# Nanobody design against MAFB alternative

The target is the bacterial protein MAFB alternative.

Target sequence: MSQVIEDMAETCIKAADVTKDVASGMAASAVQAAQWRRHLASQEIAGGHALSKHAGEFVGVGITTREQFARHVERIMTNASAFRELRNGRSAFWDDATGTVVIRNPSAVHGGTAFRPTTGRAYFEGLR

Starting nanobody, numbered sequentially like the target: EVQLVESGGGLVQAGGSLRLSCVASGITIDDDDLAWYRQPPGNERDWVATIQGDRTYYADSVKGRFTVSRDNAKNTLYLQMNSLEPEDTATYYCWDMLNDIWGQGTLVTVSS

All structures and binding effects described here were predicted by computation, and none was measured.

## CDR1 and its neighbouring loops

Round 1 tried D33Q, which was predicted to weaken binding greatly. The binder's D33, in CDR1, had hydrogen-bonded to the target's Y123, whereas the variant could not be placed on the target with confidence. Glutamine can also form hydrogen bonds, so its extra length or lack of charge may have been the problem.

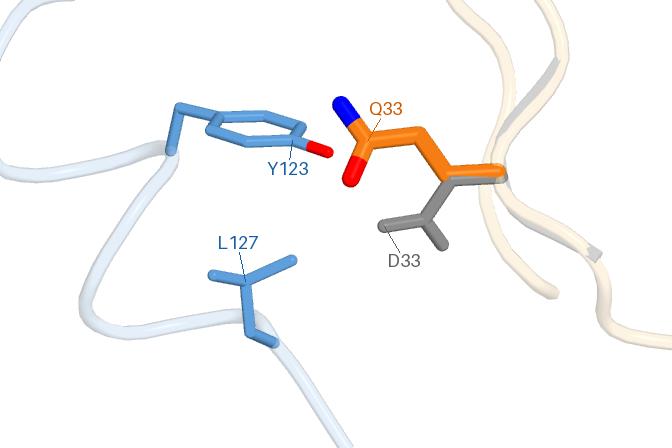
D33Q is laid onto the earlier pose near target Y123 and L127, with the old side chain gray, the new one orange and target residues blue. Here and below, any dashes link polar atoms that lie close in one sampled model; the description keeps to bonds found in a majority of the models.

With D33F in round 2, the nanobody was predicted to bind much more weakly. Phenylalanine could not supply the hydrogen bond to target Y123, and no reliable pose emerged. This suggested that an aromatic ring was a poor substitute for a small acid here, even beside a tyrosine.

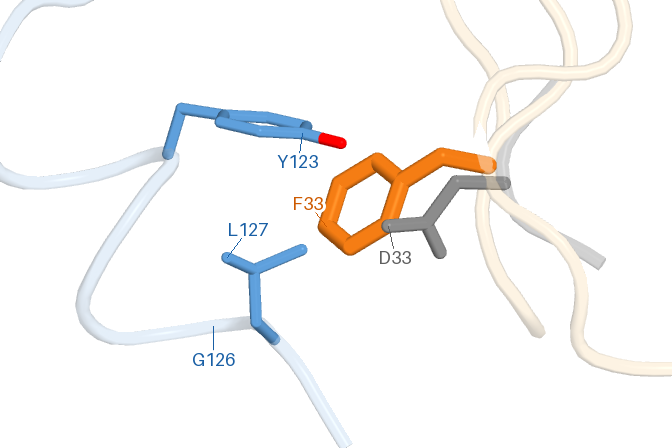
D33F is overlaid on the earlier pose beside target Y123, G126 and L127.

Round 3 combined D31W, Q52E and L98G, a set expected to hurt badly. In the binder, D31 had formed a salt bridge with target R87, and Q52 in CDR2 had rested against Y123 and G126, hydrogen-bonding to their backbone. L98 in CDR3 had lain against target R90 and made a backbone hydrogen bond to N105. The variant's pose was uncertain, and with all three loops altered, no single mutation could be blamed.

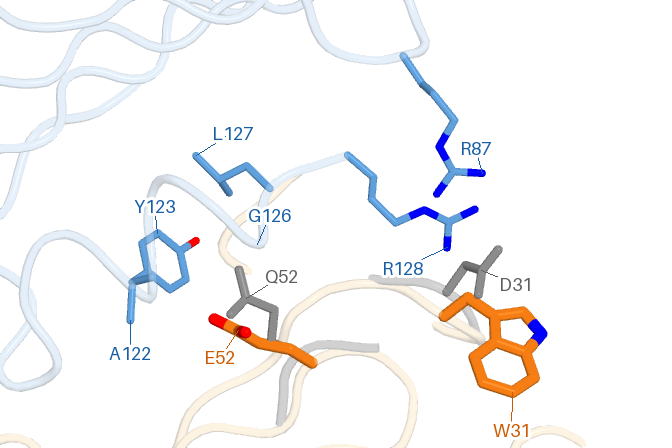
Q52E and D31W are shown on the earlier pose with target R87, Y123, G126 and R128.

## CDR3 and the target's H49

D100E, in round 4, was predicted to weaken binding sharply. The binder's D100 had sat against the target's helical H49, hydrogen-bonding through both backbone and side chain. Glutamate kept the charge but gave no dependable pose, implying that the reach of the acid mattered.

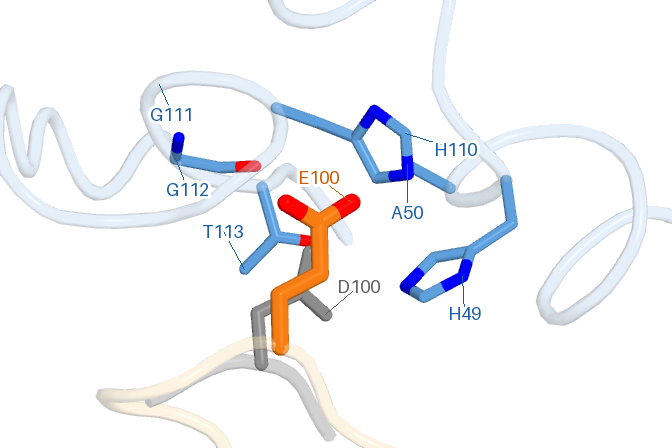
D100E is laid onto the earlier pose near target H49, G112 and T113.

The round 5 variant carried Q52V, L98E and D100T and was predicted to bind far more weakly. Valine removed the binder amide that had bonded to the backbone of target Y123 and G126, glutamate replaced the leucine against R90, and threonine replaced the acid at H49. An acid near R90 might look attractive, but this combination yielded no trustworthy pose, and its parts could not be separated.

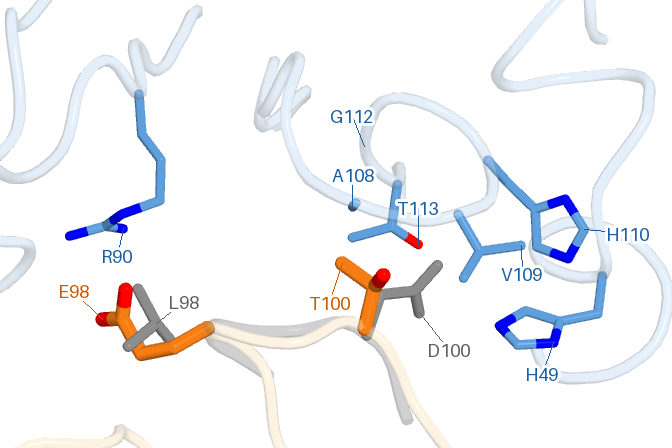
D100T and L98E are overlaid on the earlier pose with target H49, R90 and T113.

Round 6 introduced D100K, and it was expected to hurt severely. Lysine put a long, positive hydrogen-bond donor where a short acceptor had met target H49. The binding position became uncertain, consistent with a site that favored aspartate's size and charge.

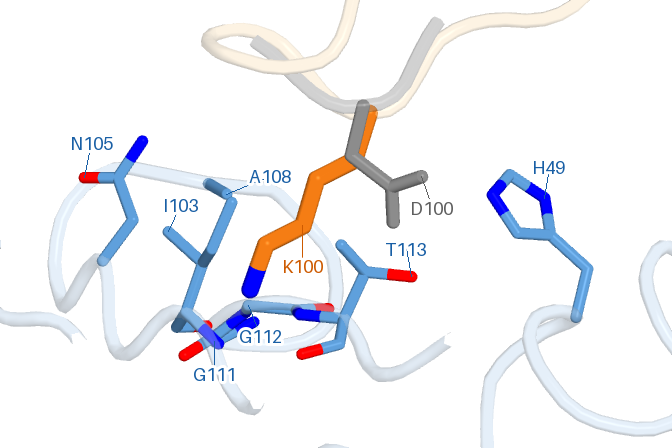
D100K appears on the earlier pose among target H49, I103, N105 and T113.

## CDR2 and the target's C-terminal region

In round 7, D31T, Y57M and L98R were together predicted to weaken binding. The original residues had met target R87, T119 and R90, respectively, but the variant adopted a different pose. The binder's T31 only grazed target G60, and M57 lay against G99. Its R98 rested on target V59, G60 and G62, with a hydrogen bond between its backbone and that of G60. Losing an acid and adding a base opposite the target's arginines may have disfavored the original placement.

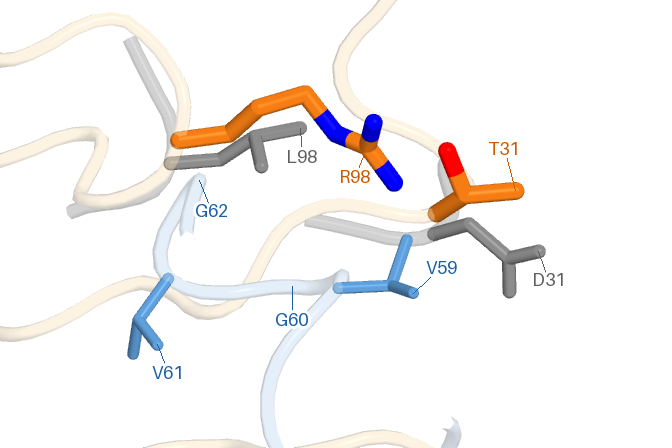
L98R and D31T are shown near target V59, G60, V61 and G62, with the old binder laid onto the new pose.

Round 8 made Y57T alone, and the nanobody was predicted to bind more tightly. Like the tyrosine before it, this CDR2 threonine sat against the target's loop residue T119, while binder Q52 lost its hydrogen bond to the backbone of G126. The contacts did not explain the gain, although a compact side chain may have fitted more easily. Y57T was carried forward into the best design so far.

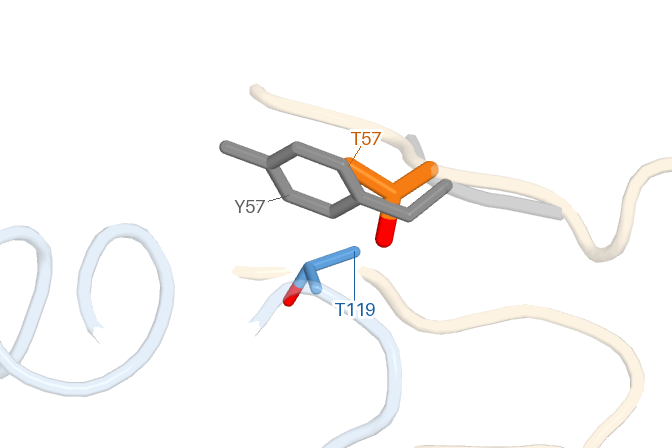
Y57T is shown beside target T119.

Q52I, G53E and T57S, tested together in round 9, were expected to hurt considerably. In the best design so far, Q52 had lain against target Y123, G53 had just reached R128, and T57 had met T119. No convincing pose was found for the variant, so the effect of placing an acid near R128 could not be distinguished from the other CDR2 changes.

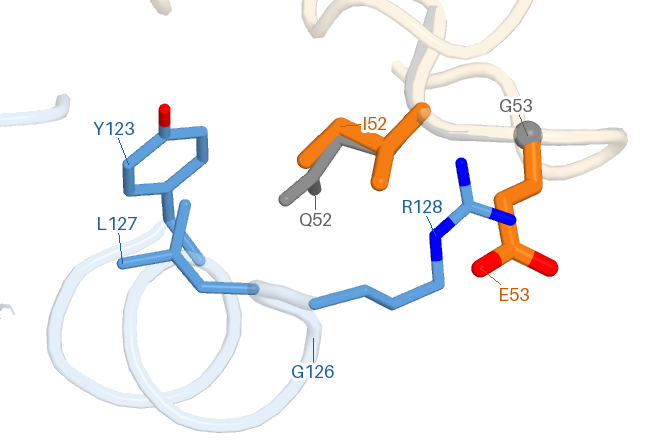
Q52I and G53E are laid onto the earlier pose near target Y123, G126, L127 and R128.

G53D followed in round 10 and was predicted to strengthen binding. Where the binder's glycine had hardly contacted target R128, aspartate formed a salt bridge with it. Elsewhere, binder D32 gained a salt bridge with target R90, and binder D33 and T50 settled against Y123. The benefit plausibly came from both charge pairing and a closer fit nearby. G53D joined Y57T in the best design so far.

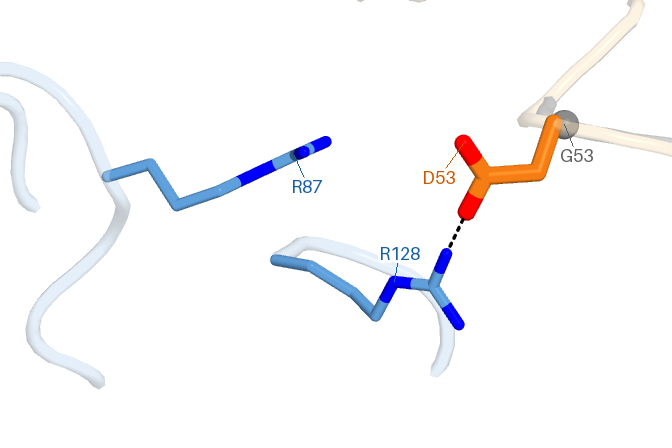
G53D is shown with target R87 and R128.

Round 11 tested T57W, which was predicted to make the nanobody bind much more weakly. Threonine had rested on target T119, but tryptophan left the complex without a reliable pose. Since threonine had also outperformed tyrosine, the position appeared to prefer a small side chain to a large ring.

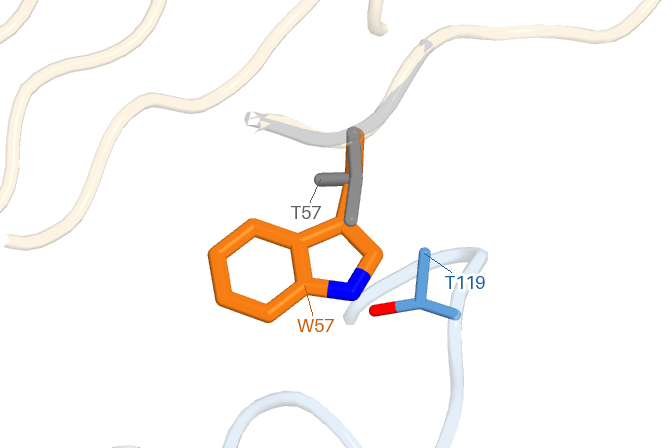
T57W is overlaid on the earlier pose next to target T119.

## CDR3 and the surface around R90 and Y123

In round 12, L98F was predicted to weaken binding substantially. Phenylalanine retained leucine's contacts with target R90 and I103 and its backbone hydrogen bond to N105, and it also reached L127. However, binder D33 and T50 no longer packed against target Y123, and Q52 lost its packing on G126. The larger ring may have gained its local contact by pushing the neighbouring loops out of place.

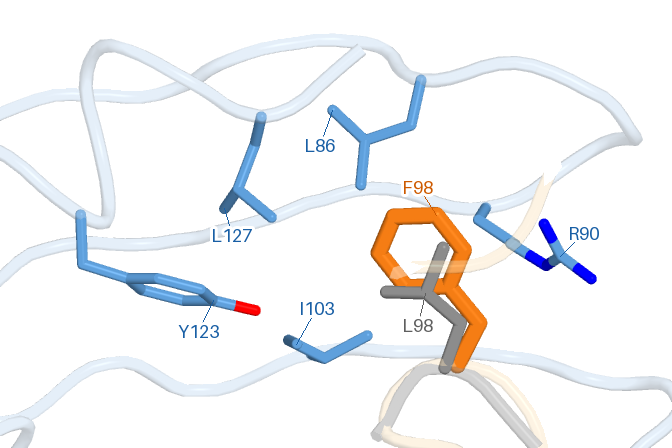
L98F is shown among target L86, R90, I103, Y123 and L127.

The combination of D33P, R55Y and D100T in round 13 was expected to hurt greatly. The binder's D33 had bonded to and leaned on target Y123, R55 had only brushed A122 and G126, and D100 had bonded to H49 while touching T113. The variant had no credible pose. Both aspartates had been sensitive to single mutations, so little could be learned about R55Y.

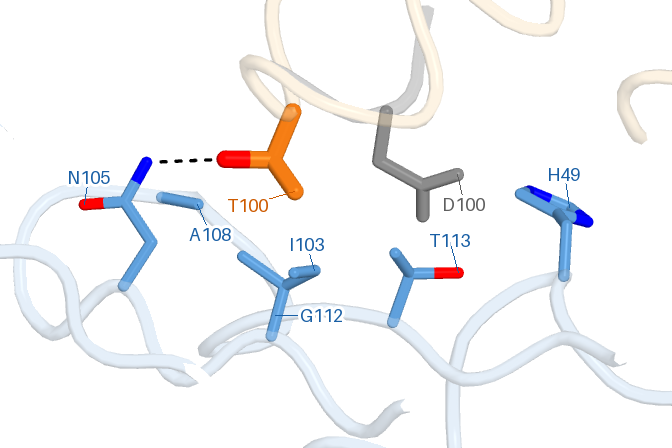
D100T is shown with target H49, I103, N105 and T113.

Round 14 isolated L98G, and the variant was predicted to bind far more weakly. Glycine removed the side chain that had covered target R90 and I103, and the pose became uncertain. It may also have loosened the backbone that bonded to N105. Taken with L98F, this pointed to a need for a medium-sized hydrophobic residue.

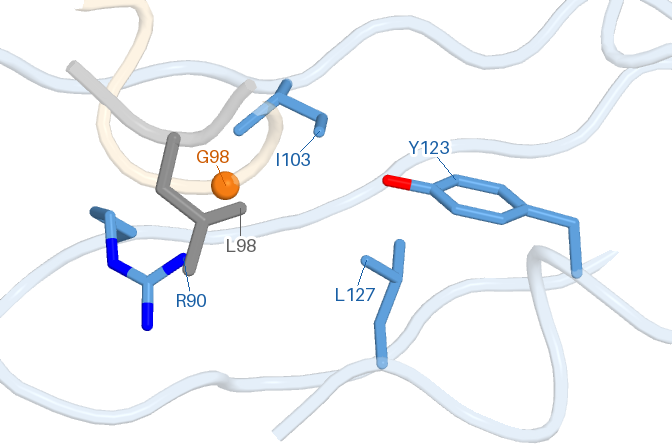
L98G is shown near target R90, I103, Y123 and L127.

Round 15 brought together D32E, D53G and M97Q, which were predicted to strengthen binding. The binder's E32 kept the salt bridge with target R90, while the return to G53 gave up the one with R128. M97 had lain against target F115 and Y123, whereas Q97 stayed against Y123 and hydrogen-bonded to it. Binder L98 gained contact with target L86, but D33 lost its hydrogen bond to Y123, and both D33 and T50 lost their packing there.

Glutamine may have taken over as the polar partner of target Y123, though no mutation could be credited individually. All three were kept, alongside Y57T, in the best design so far.

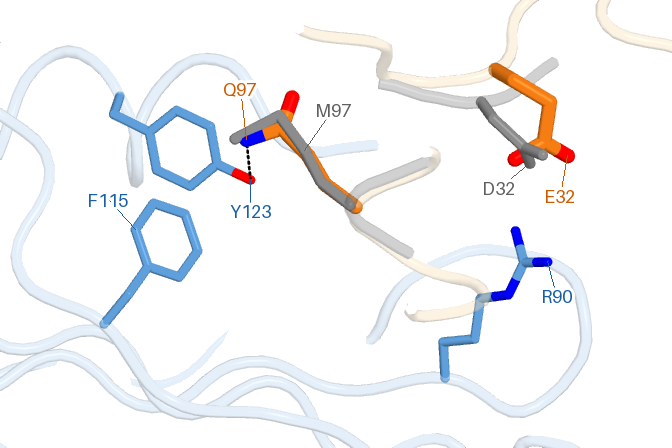
M97Q and D32E are shown with target R90, F115 and Y123.

## The binder's aspartates in CDR1 and CDR3

D33I, in round 16, was predicted to weaken binding markedly. By then the binder's D33 made only glancing contact with target L127 and R128, yet isoleucine gave no dependable pose. Direct contacts did not account for so large a loss. The aspartate may have helped shape CDR1 or complemented the nearby positive charge.

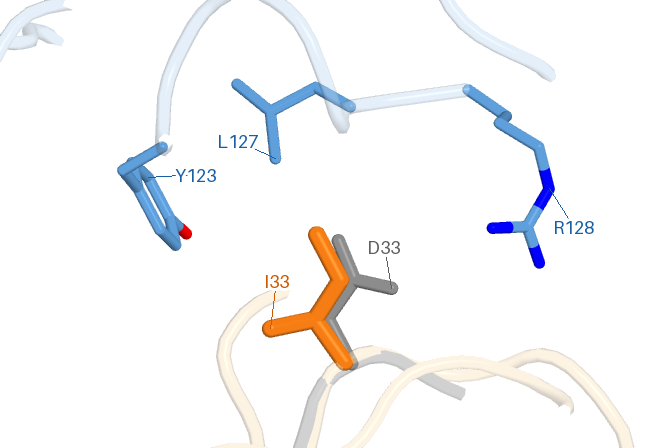
D33I is laid onto the earlier pose near target Y123, L127 and R128.

Round 17 tried D100N, and it was expected to hurt badly. Aspartate had hydrogen-bonded to target H49 and rested against both H49 and T113. Asparagine is almost the same shape but neutral, and the variant could not be positioned reliably. Together with D100E and D100K, this suggested that the site needed both a negative charge and a short reach.

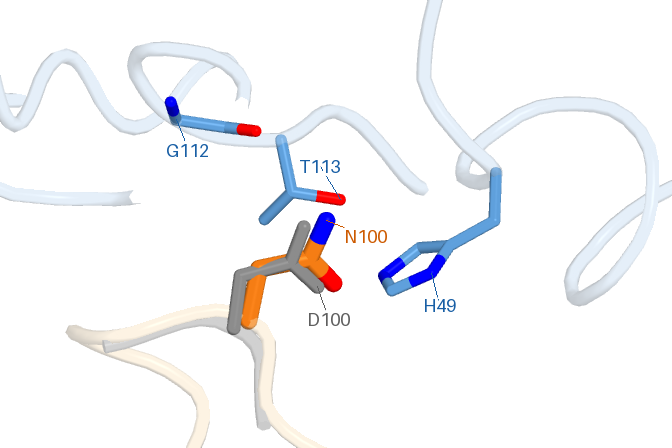
D100N is overlaid on the earlier pose beside target H49, G112 and T113.

With D33L, G53N and L98E in round 18, the nanobody was predicted to bind much more weakly. The binder's D33 and G53 had lain at the fringe of target R128, while L98 had covered L86, R90 and I103 and bonded to N105 through its backbone. The variant's placement was unresolved. Putting a charge against that largely hydrophobic patch or losing D33 could each have contributed.

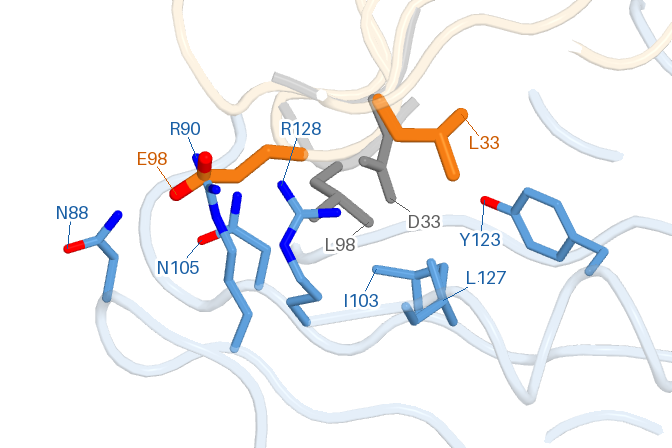
L98E and D33L are shown on the earlier pose with target R90, I103, Y123 and R128.

## What the target wants from a binder

The best design overall came from round 15 and differed from the start by D32E, Y57T and M97Q. It had a confident modelled interface and was predicted to bind much more tightly than the starting nanobody.

Final sequence: EVQLVESGGGLVQAGGSLRLSCVASGITIDDEDLAWYRQPPGNERDWVATIQGDRTTYADSVKGRFTVSRDNAKNTLYLQMNSLEPEDTATYYCWDQLNDIWGQGTLVTVSS

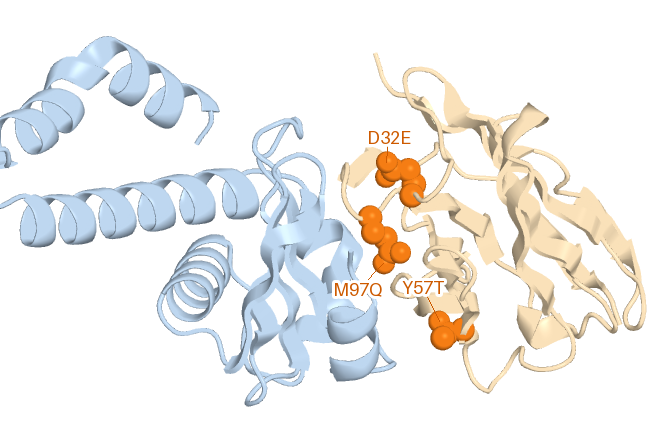
The final complex is shown with the target pale blue, the binder pale orange and the side chains that differ from the start as orange spheres.

The predictions favored a closely fitted CDR3, with aspartate at binder position 100 facing target H49 and leucine at 98 against L86, R90 and I103. Target R90 also paired with binder E32 and hydrogen-bonded to N99, while target Y123 accepted polar contacts from binder Q52 and Q97. E32 and Q97 were supported only as part of a combination. Threonine was preferred at binder position 57 and aspartate at 33. An aspartate at 53 was expected to help by pairing with target R128, but it was never tried alongside E32 and Q97.

Aromatic binder residues supplied much of the remaining surface: Y37, W95 and W102 gathered around target H54, and W47 lay on T118 and T119. None was mutated, so their importance was inferred from the structure alone. The like-charge contact between binder R45 and target K53 also went untested.

The predictions argued against large rings at binder positions 33, 57 and 98, against stripping away the L98 side chain, and against replacing D33 or D100, even with close chemical relatives.